# Building a nanobody against a LytTR DNA-binding domain, mutation by mutation

The residue to look at first is a histidine on a β-strand of the target. In the starting model, three different binder side chains hydrogen-bond to it, and a strand isoleucine nearby gives the binder's third loop something greasy to rest on. The target is the LytTr DNA-binding domain-containing protein from Mucilaginibacter, and the binder is a nanobody (VHH). Structures and outcomes alike are computed here; nothing was measured, and whether any of these designs really binds is unknown.

Target sequence: MKQLLNFGTDFSLGAEPDNKKIRLVIYKKDLELVCRKTTLMEIKRFLDSTEEKLFKGRLQLLKDHDHILIKAKNEVAGITTRQALYNYLASVS

Starting nanobody: EVQLQASGGGLVQPGGSLRLSCAASGITVSTVVMSWYRQAPGKQREVVATIQPDGNTTYQDSVEGRFTISRDMAKNTVYLQMNSLKPEDTAVYFCNAIRIRGPYKRYWGQGTQVTVSS

The two are predicted to dock like this:
């Protein structure tokens, strides 16, 4: 059973295998709102870097005061930490 | 008006314990993301523990197993239990609240000094 990263809000983050990549999905009230194809390597590189933002589309990851903000369509869907996001992605791959 | 009042800091020997408290008013701690941050001299402020509205907790690697974030809904208060304290834990500790439903907004409390010294 695929597990979601919940934020204690109406939003959650899912990650699905997609060939040699992963498909990140933001759900709002169990409905897919936005998605983004990426790799674990791309996300890891971002988390280990000084870059403040990853992705330019409707699903974005942003650093804010040592937290990682998850944005969907200009809304903050949730907040997590580098460690929590990394652990979630490792657990679903 | 949102106010976060952090307390419980002090001087403690290595291996000792302290419990920090963050009393909140103007928000309900179960509806926001609550965190403890710390800032050592000359360093950037870093998050050490976070508790989500649903109660899920996360910790910085260096404090996991030693620090515990918790909350008391009746007192609208968040705690940081710090055990097995080390000199590298010396910092000003800050309580932080993040409202993400509606407009995103971050609130900071005043810092409380924790000093771990032999």
């Amino acid at each position: 059973m695929k597990q979601l990263l919940n934020f204690g809000t109406d939003f959650s983050l899912g990650a699905e295998p997609d060939n040699k990549k992963i498909r990140l999905v933001i759900y709002k009230k169990d409905l897919e709102l936005v998605c983004r194809k990426t790799t674990l390597m791309e996300i890891k590189r971002f988390l280990d870097s000084t870059e403040e933002k990853l992705f330019k589309g409707r699903l974005q990851l942003l650093k804010d005061h040592d937290h990682i903000l998850i944005k969907a369509k200009n809304e903050v869907a949730g907040i997590t930490t580098r460690q929590a996001l990394y652990n979630y992605l490792a657990s679903v791959s | 008006e949102v106010q976060l009042q952090a307390s419980g800091g002090g001087l403690v020997q290595p291996g000792g314990s302290l419990r920090l408290s963050c009393a909140a008013s103007g928000i309900t701690v179960s509806t926001v993301v609550m965190s403890w941050y710390r800032q050592a001299p000359g360093k950037q402020r870093e998050v050490v523990a976070t508790i989500q509205p649903d109660g899920n907790t996360t910790y910085q690697d260096s404090v996991e197993g030693r620090f515990t974030i918790s909350r008391d809904m009746a007192k609208n208060t968040v705690y940081l239990q710090m055990n097995s304290l080390k000199p590298e834990d010396t910092a000003v500790y800050f309580c932080n609240a993040i409202r993400i439903r509606g407009p995103y907004k971050r609130y900071w409390g005043q810092g409380t000094q924790v000093t771990v010294s032999s």

Numbering is sequential along each chain, so it won't match the usual antibody schemes. The histidine is the target's H67, contacted by the binder's S35, Y37 and T50. The isoleucine is the target's I79, flanked by V76, G78 and T80. Acidic D64 and D66 lie on one side of the site, and the loop residues F7, G8 and T9 on another. Each trial below was compared with the best design so far, which at the outset is the starting nanobody.

## Y104Q

Swapped into the starting design, the Y104Q mutation was predicted to impair binding to the target. Y104 is in CDR3, where it hydrogen-bonded to the target's D64 and lay against L69, V76 and I79. The model could not place Q104 with confidence, so there are no new contacts to compare. A likely reason is that glutamine has no aromatic ring to cover those three greasy residues. The starting design stayed the best.

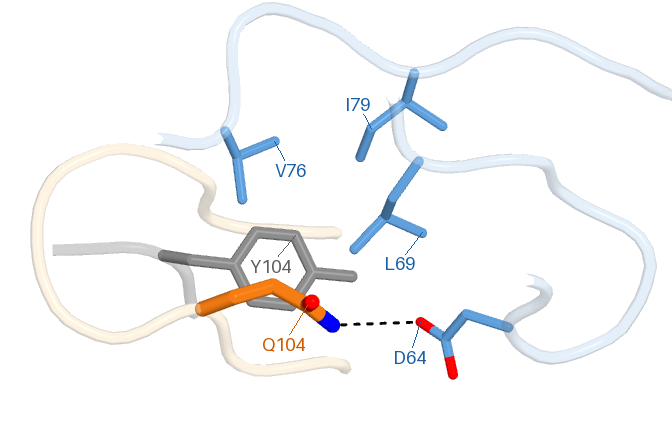
Close-up of Y104Q with the target's D64, L69, V76 and I79; the old side chain is gray, the new one orange and the target's residues blue. Only one of the repeated predictions is pictured each time, with dashes for its possible hydrogen bonds; the discussion ignores those that don't recur across predictions.

## P53I

Following P53I, the complex with the target was predicted to be more stable. Position 53 is in CDR2, and P53 rested on the target's G8. I53 only grazed that glycine, and elsewhere the hydrogen bond from the binder's S35 to H67 disappeared. On paper that is a loss of contact, so the contacts don't explain the predicted gain. P53I was carried forward, and the best design so far now had I53.

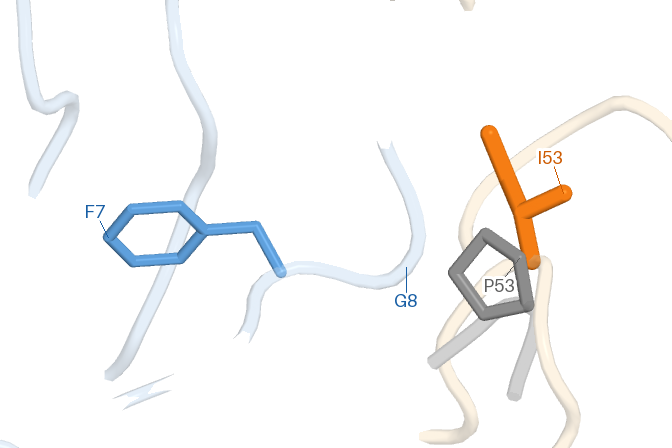
Close-up of P53I in the binder, with the target's F7 and G8 drawn.

## Y104F

Y104F was evaluated for its effect on binding to the target, and the predicted call was neutral: about the same as the best design so far. In this CDR3 position, Y104 hydrogen-bonded to the target's D64 and touched D64, L69 and V76. F104 gave up both D64 contacts but kept L69 and V76. Phenylalanine is tyrosine without the hydroxyl, so the inference is that the ring matters more here than the hydrogen bond. With no predicted gain, Y104 stayed.

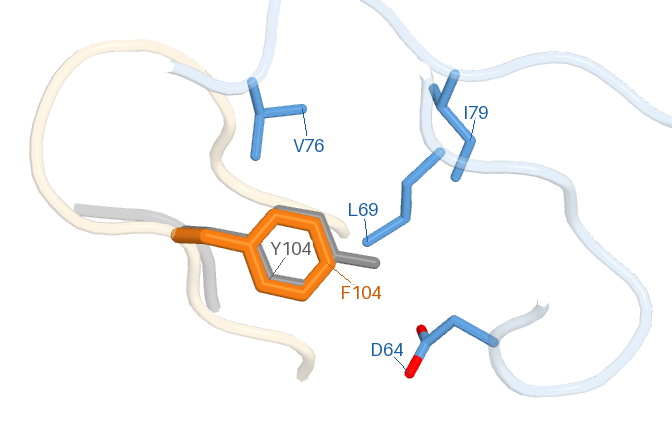
Close-up of Y104F in the binder, with the target's D64, L69, V76 and I79 drawn.

## V33H and Q52F

In the variant carrying V33H and Q52F together, predicted recognition of the target was far poorer than in the best design so far. V33, in CDR1, sat against the target's I79, and H33 still did. Q52, in CDR2, had rested on F7 and hydrogen-bonded to the backbone of I79; F52 lost both contacts and only skimmed I79, T80 and T81. Y37 also lost its hydrogen bond to the backbone of H65.

Phenylalanine's side chain can't hydrogen-bond, which may have contributed, but the trial doesn't say which mutation did the damage. Neither was kept.

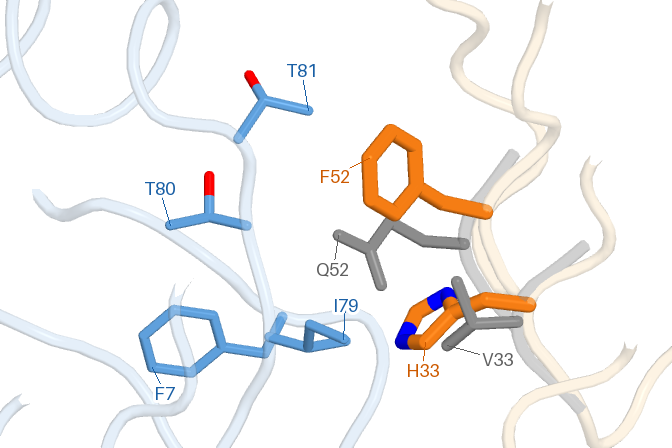
Close-up of V33H and Q52F in the binder, with the target's F7, I79, T80 and T81 drawn.

## V33F

Predicted binding to the target after V33F: reduced, tentatively, and by a wide margin. This was a single mutation at the same CDR1 position, where V33 lay against the target's I79. The new phenylalanine had no reliable placement in the model. It is much larger than valine, so crowding is a reasonable guess, though no contacts are available to confirm it. V33 stayed in the best design so far.

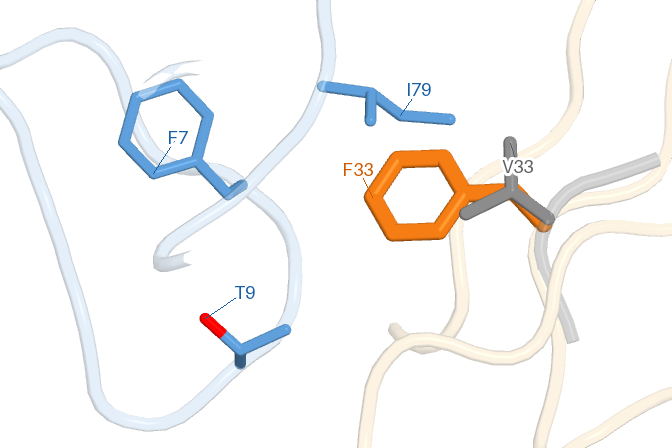
Close-up of V33F in the binder, with the target's F7, T9 and I79 drawn.

## I100L and K105R

QC pass, mutations I100L and K105R, predicted affinity flag: UP. Both residues are in CDR3. I100 had rested on the target's T9 and V76; L100 kept V76 and swapped T9 for I79. Neither K105 nor R105 held a lasting contact with the target.

The visible change is therefore at position 100, where leucine may suit the greasy V76 and I79 pair. The two mutations were never separated, though, so the credit can't be assigned. Both went into the best design so far.

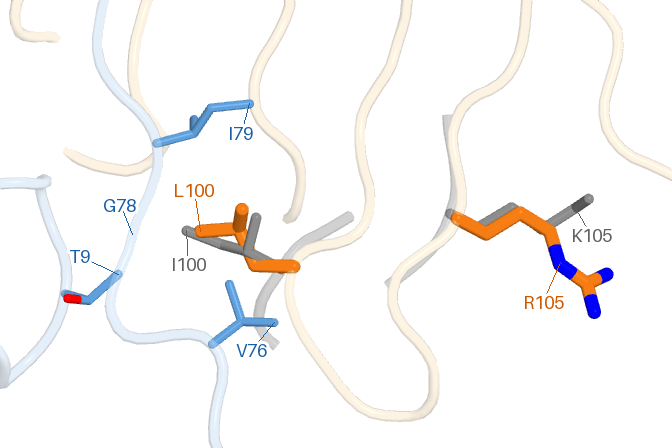
Close-up of I100L and K105R in the binder, with the target's T9, V76, G78 and I79 drawn.

## R106F

Swapped into the best design so far, the R106F mutation was predicted to boost binding to the target. R106, in CDR3, looked well employed: it had a salt bridge with the target's D64, hydrogen bonds to the D64 backbone and to H67, and contact with D64 and H65. F106 gave up the polar bonds, still touched D64 and H65, and added I79.

Nearby, Y37 moved its backbone-directed hydrogen bond from H65 to D66, and I98 reached H67. One inference is that an aromatic side chain against I79 was worth more than the charge pairing. R106F was carried forward.

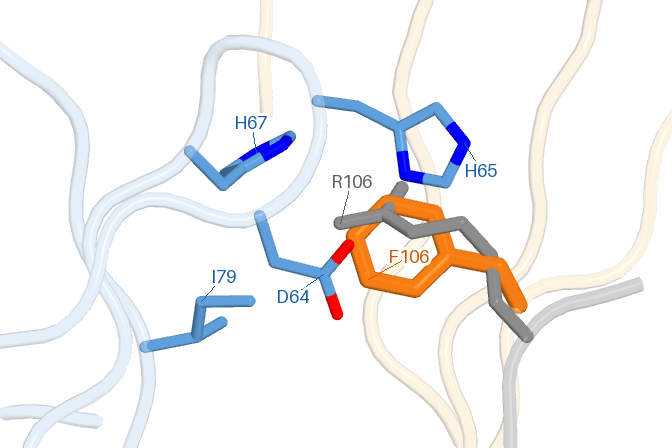
Close-up of R106F in the binder, with the target's D64, H65, H67 and I79 drawn.

## D54V

Following D54V, the complex with the target was predicted to be less stable. D54 is in CDR2, resting on the target's G8, and V54 rested on the same glycine. The listed contacts therefore don't explain the result. What did change is the chemistry: valine has no negative charge, and losing it may matter, although D54 showed no charged partner on the target. D54 was kept.

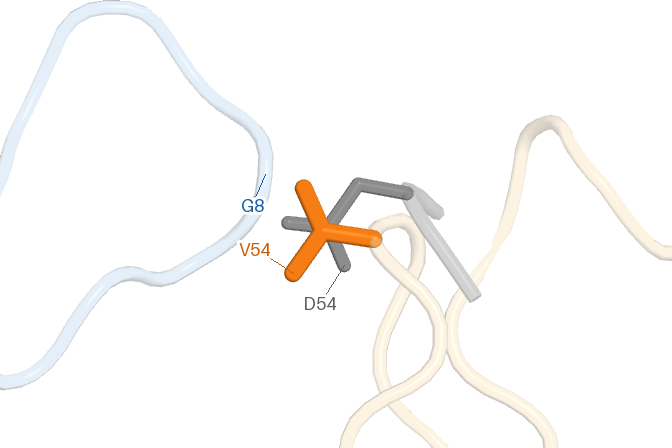
Close-up of D54V in the binder, with the target's G8 drawn.

## I98S

I98S was evaluated for its effect on binding to the target, and the predicted call was strongly unfavorable. I98, in CDR3, lay against the target's H67 and I79, close to the middle of the site. S98 merely brushed L69 and I79, and the whole binder settled into a different pose. Serine is small and polar, so it probably can't replace the greasy surface that isoleucine offered I79. I98 stayed in the best design so far.

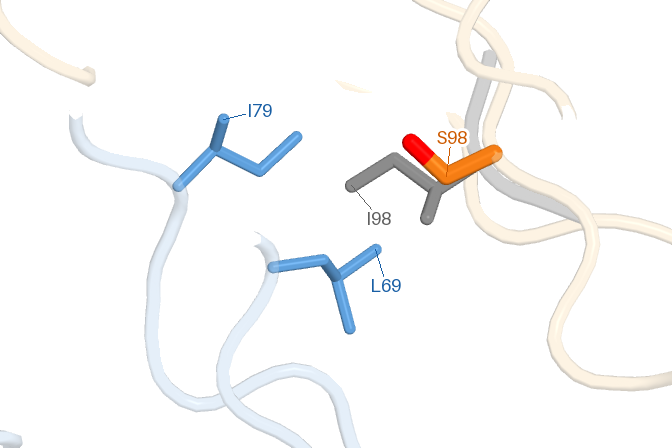
Close-up of I98S, the old binder laid onto the new pose, with the target's L69 and I79 drawn.

## F106L

In the F106L variant, predicted recognition of the target was far poorer than in the best design so far. The CDR3 residue F106 had touched the target's D64, H65 and I79. L106 kept D64, picked up H67 and made a hydrogen bond to D64 through its own backbone, but lost H65 and I79. The pose shifted, and Y37 let go of H65 and D66.

Leucine is greasy too, so greasiness alone doesn't seem to be enough here; the aromatic ring probably counts. F106 was kept.

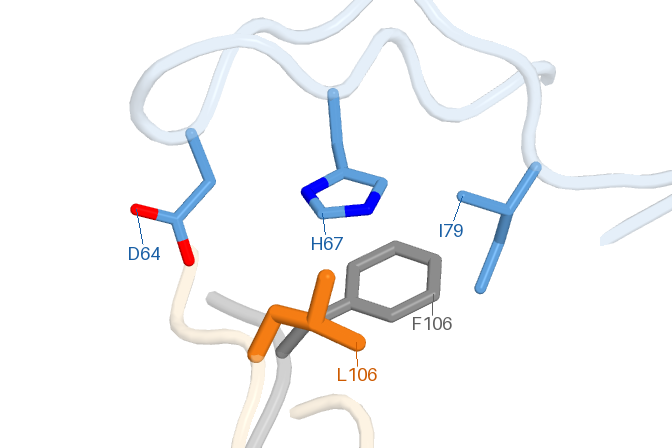
Close-up of F106L, the old binder laid onto the new pose, with the target's D64, H67 and I79 drawn.

## L100K and Y104L

Predicted binding to the target after L100K and Y104L: reduced, tentatively, and by a large margin. Both positions are in CDR3. L100 had covered the target's V76 and I79, while Y104 hydrogen-bonded to D64 and lay on L69 and V76. Neither replacement could be positioned with any certainty. Lysine brings a charge to a greasy patch and leucine removes a ring, and either could hurt, but the pair can't be untangled. The best design so far was unchanged.

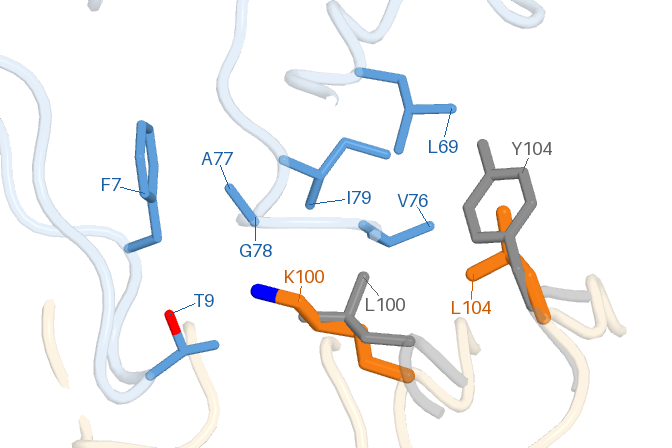
Close-up of L100K and Y104L, the variant laid onto the earlier design's pose, with the target's F7, T9, L69, V76, A77, G78 and I79 drawn.

## T50K

QC pass, mutation T50K, predicted affinity flag: DOWN, and steeply. T50, in CDR2, hydrogen-bonded to the target's H67. K50 bonded to the backbone of V76 instead, and the pose shifted. F106 gained L69, but Y37 lost its contacts with H65 and D66. Lysine is much longer than threonine and carries a charge, so it may simply not fit where the small residue did. T50 was retained.

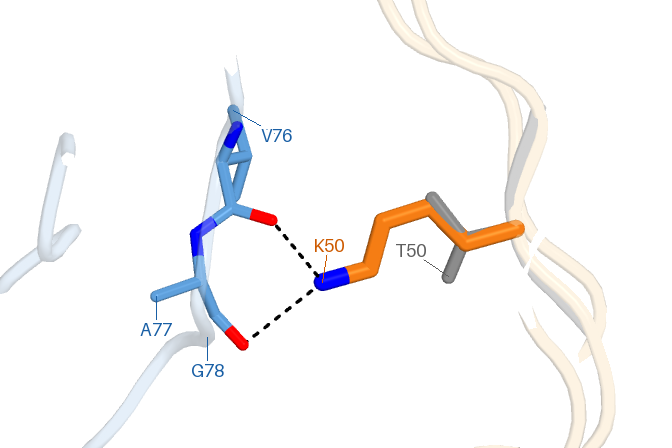
Close-up of T50K, the old binder laid onto the new pose, with the target's V76, A77 and G78 drawn.

## N96H

Swapped into the best design so far, the N96H mutation was predicted to impair binding to the target severely. N96, at the start of CDR3, just grazed the target's H67, whereas H96 rested squarely on it. That local gain came with losses around it: Q52 left F7, Y104 lost its hydrogen bond to D64, and F106 left H65. R45 and Y104 found new neighbors in H65 and L62. The bulkier histidine may have pushed other residues out of place. N96 stayed.

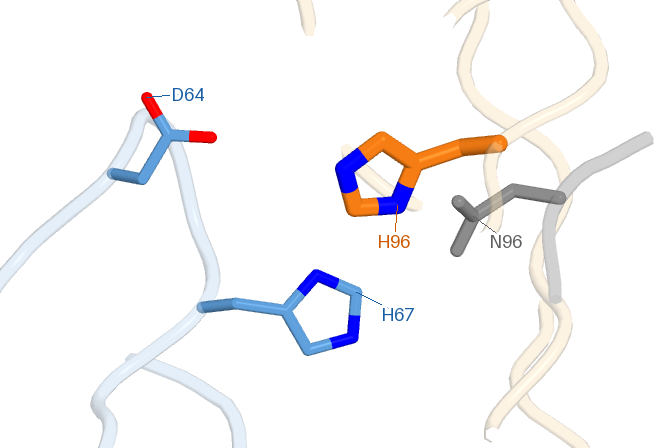
Close-up of N96H in the binder, with the target's D64 and H67 drawn.

## L100F

Following L100F, the complex with the target was predicted to be less stable. L100, in CDR3, lay against the target's V76 and I79. F100 touched both and added T9 and G78, while S35 regained its hydrogen bond to H67 and D61 bonded to N87. Against that, Y104 lost V76 and F106 lost I79. The larger ring may have taken space its neighbors were using. More contacts did not mean a better prediction, and L100 was kept.

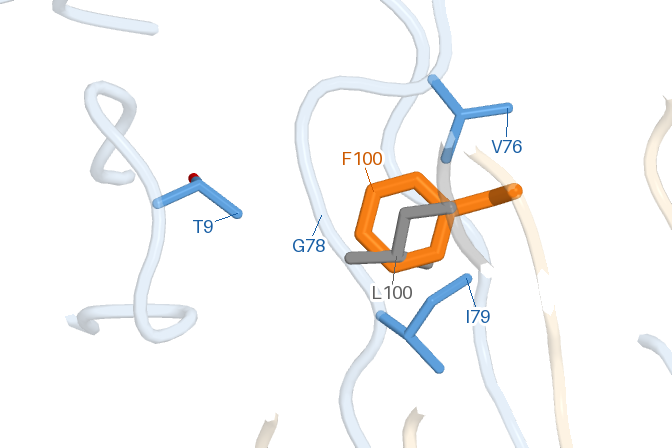
Close-up of L100F in the binder, with the target's T9, V76, G78 and I79 drawn.

## Q52F and I53P

Q52F and I53P were evaluated together for their effect on binding to the target, and the predicted call was strongly unfavorable. In CDR2, Q52 rested on the target's F7 and hydrogen-bonded to the backbone of I79, while I53 skimmed G8. The model gave no trustworthy position for either new residue. Losing glutamine's hydrogen-bonding group is one plausible cost, but the two mutations weren't separated. Q52 and I53 stayed.

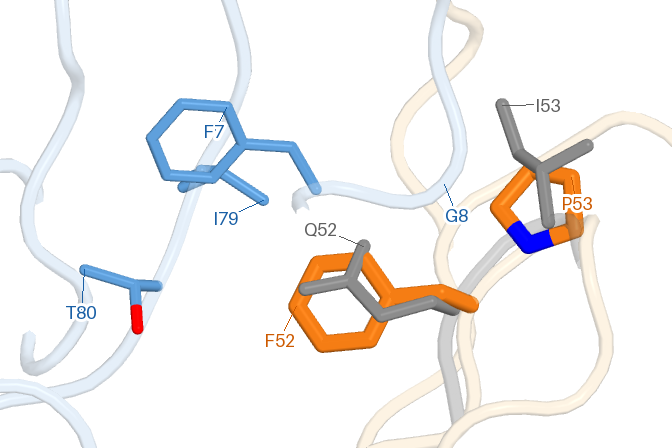
Close-up of Q52F and I53P, the variant laid onto the earlier design's pose, with the target's F7, G8, I79 and T80 drawn.

## D54Q

In the D54Q variant, predicted recognition of the target was far poorer than in the best design so far. The CDR2 residue D54 rested on the target's G8, and Q54 had no dependable placement. Glutamine is polar but uncharged, so polarity alone doesn't seem to replace aspartate; its negative charge or smaller size may matter. D54 remained.

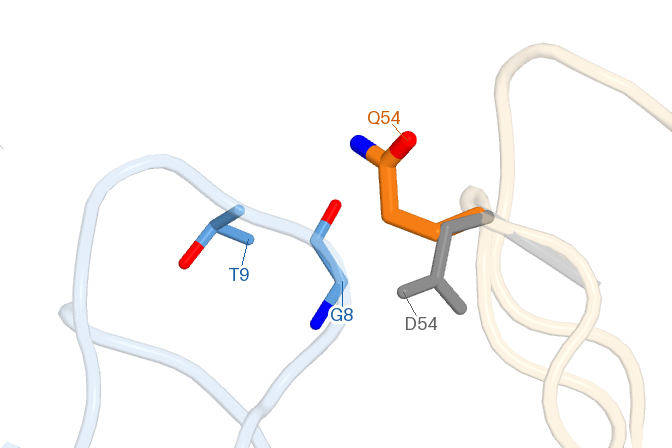
Close-up of D54Q, the variant laid onto the earlier design's pose, with the target's G8 and T9 drawn.

## L100V and F106R

Predicted binding to the target after L100V and F106R: reduced, tentatively, and by a wide margin. In CDR3, V100 kept the target's V76 but lost I79, as expected of a shorter side chain. R106 regained its salt bridge with D64 and its hydrogen bonds to the D64 backbone and H67, but lost I79. Y37 and V47 gave up contacts with D66 and T81 respectively. The shared loss of I79 may be the cost, though the trial can't divide it between the two mutations. Neither was kept.

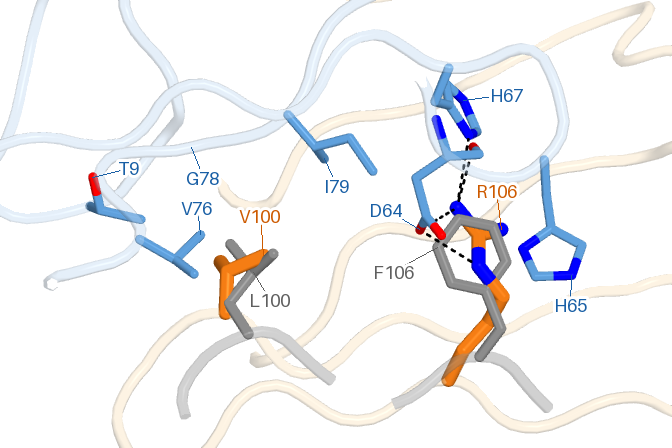
Close-up of L100V and F106R in the binder, with the target's T9, D64, H65, H67, V76, G78 and I79 drawn.

## The overall best design

The overall best is the starting nanobody plus P53I, I100L, K105R and R106F, predicted to bind far better than the start.

Final nanobody: EVQLQASGGGLVQPGGSLRLSCAASGITVSTVVMSWYRQAPGKQREVVATIQIDGNTTYQDSVEGRFTISRDMAKNTVYLQMNSLKPEDTAVYFCNAIRLRGPYRFYWGQGTQVTVSS

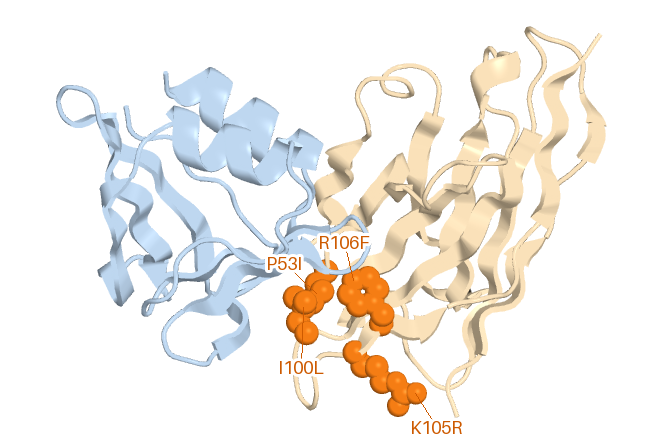
The whole final complex, with the target pale blue, the binder pale orange and the side chains that differ from the start shown as orange spheres.

## What this target wants from a binder

The predictions favor a greasy, partly aromatic CDR3 laid over the target's V76 and I79. Position 98 wants a greasy side chain: isoleucine held, and serine was far worse. Position 104 wants an aromatic ring, since phenylalanine matched tyrosine while glutamine fell behind. Position 106 favors phenylalanine over both leucine and the original arginine, even though arginine made more polar bonds to D64.

At position 100, leucine is the favored choice and phenylalanine looks too big. Its advantage over isoleucine is less certain because it arrived with K105R, and valine and lysine were tried only alongside other mutations.

Around that core, the predictions favor compact residues. Valine at 33 should not become phenylalanine, threonine at 50 should not become lysine, and asparagine at 96 should not become histidine. Aspartate at 54 is best left alone, although its contact with G8 doesn't show why. Isoleucine at 53 was favored over proline, also without a clear reason. Q52 makes sensible contacts with F7 and I79, but phenylalanine there was only tested in pairs, so its own effect remains open.

Y37, V47 and W108 also touch the target in the final model, around H65 to H67, but were never mutated. The main thing to avoid is judging a mutation by its own new contacts: N96H and L100F both gained some, disturbed their neighbors, and were predicted to be worse.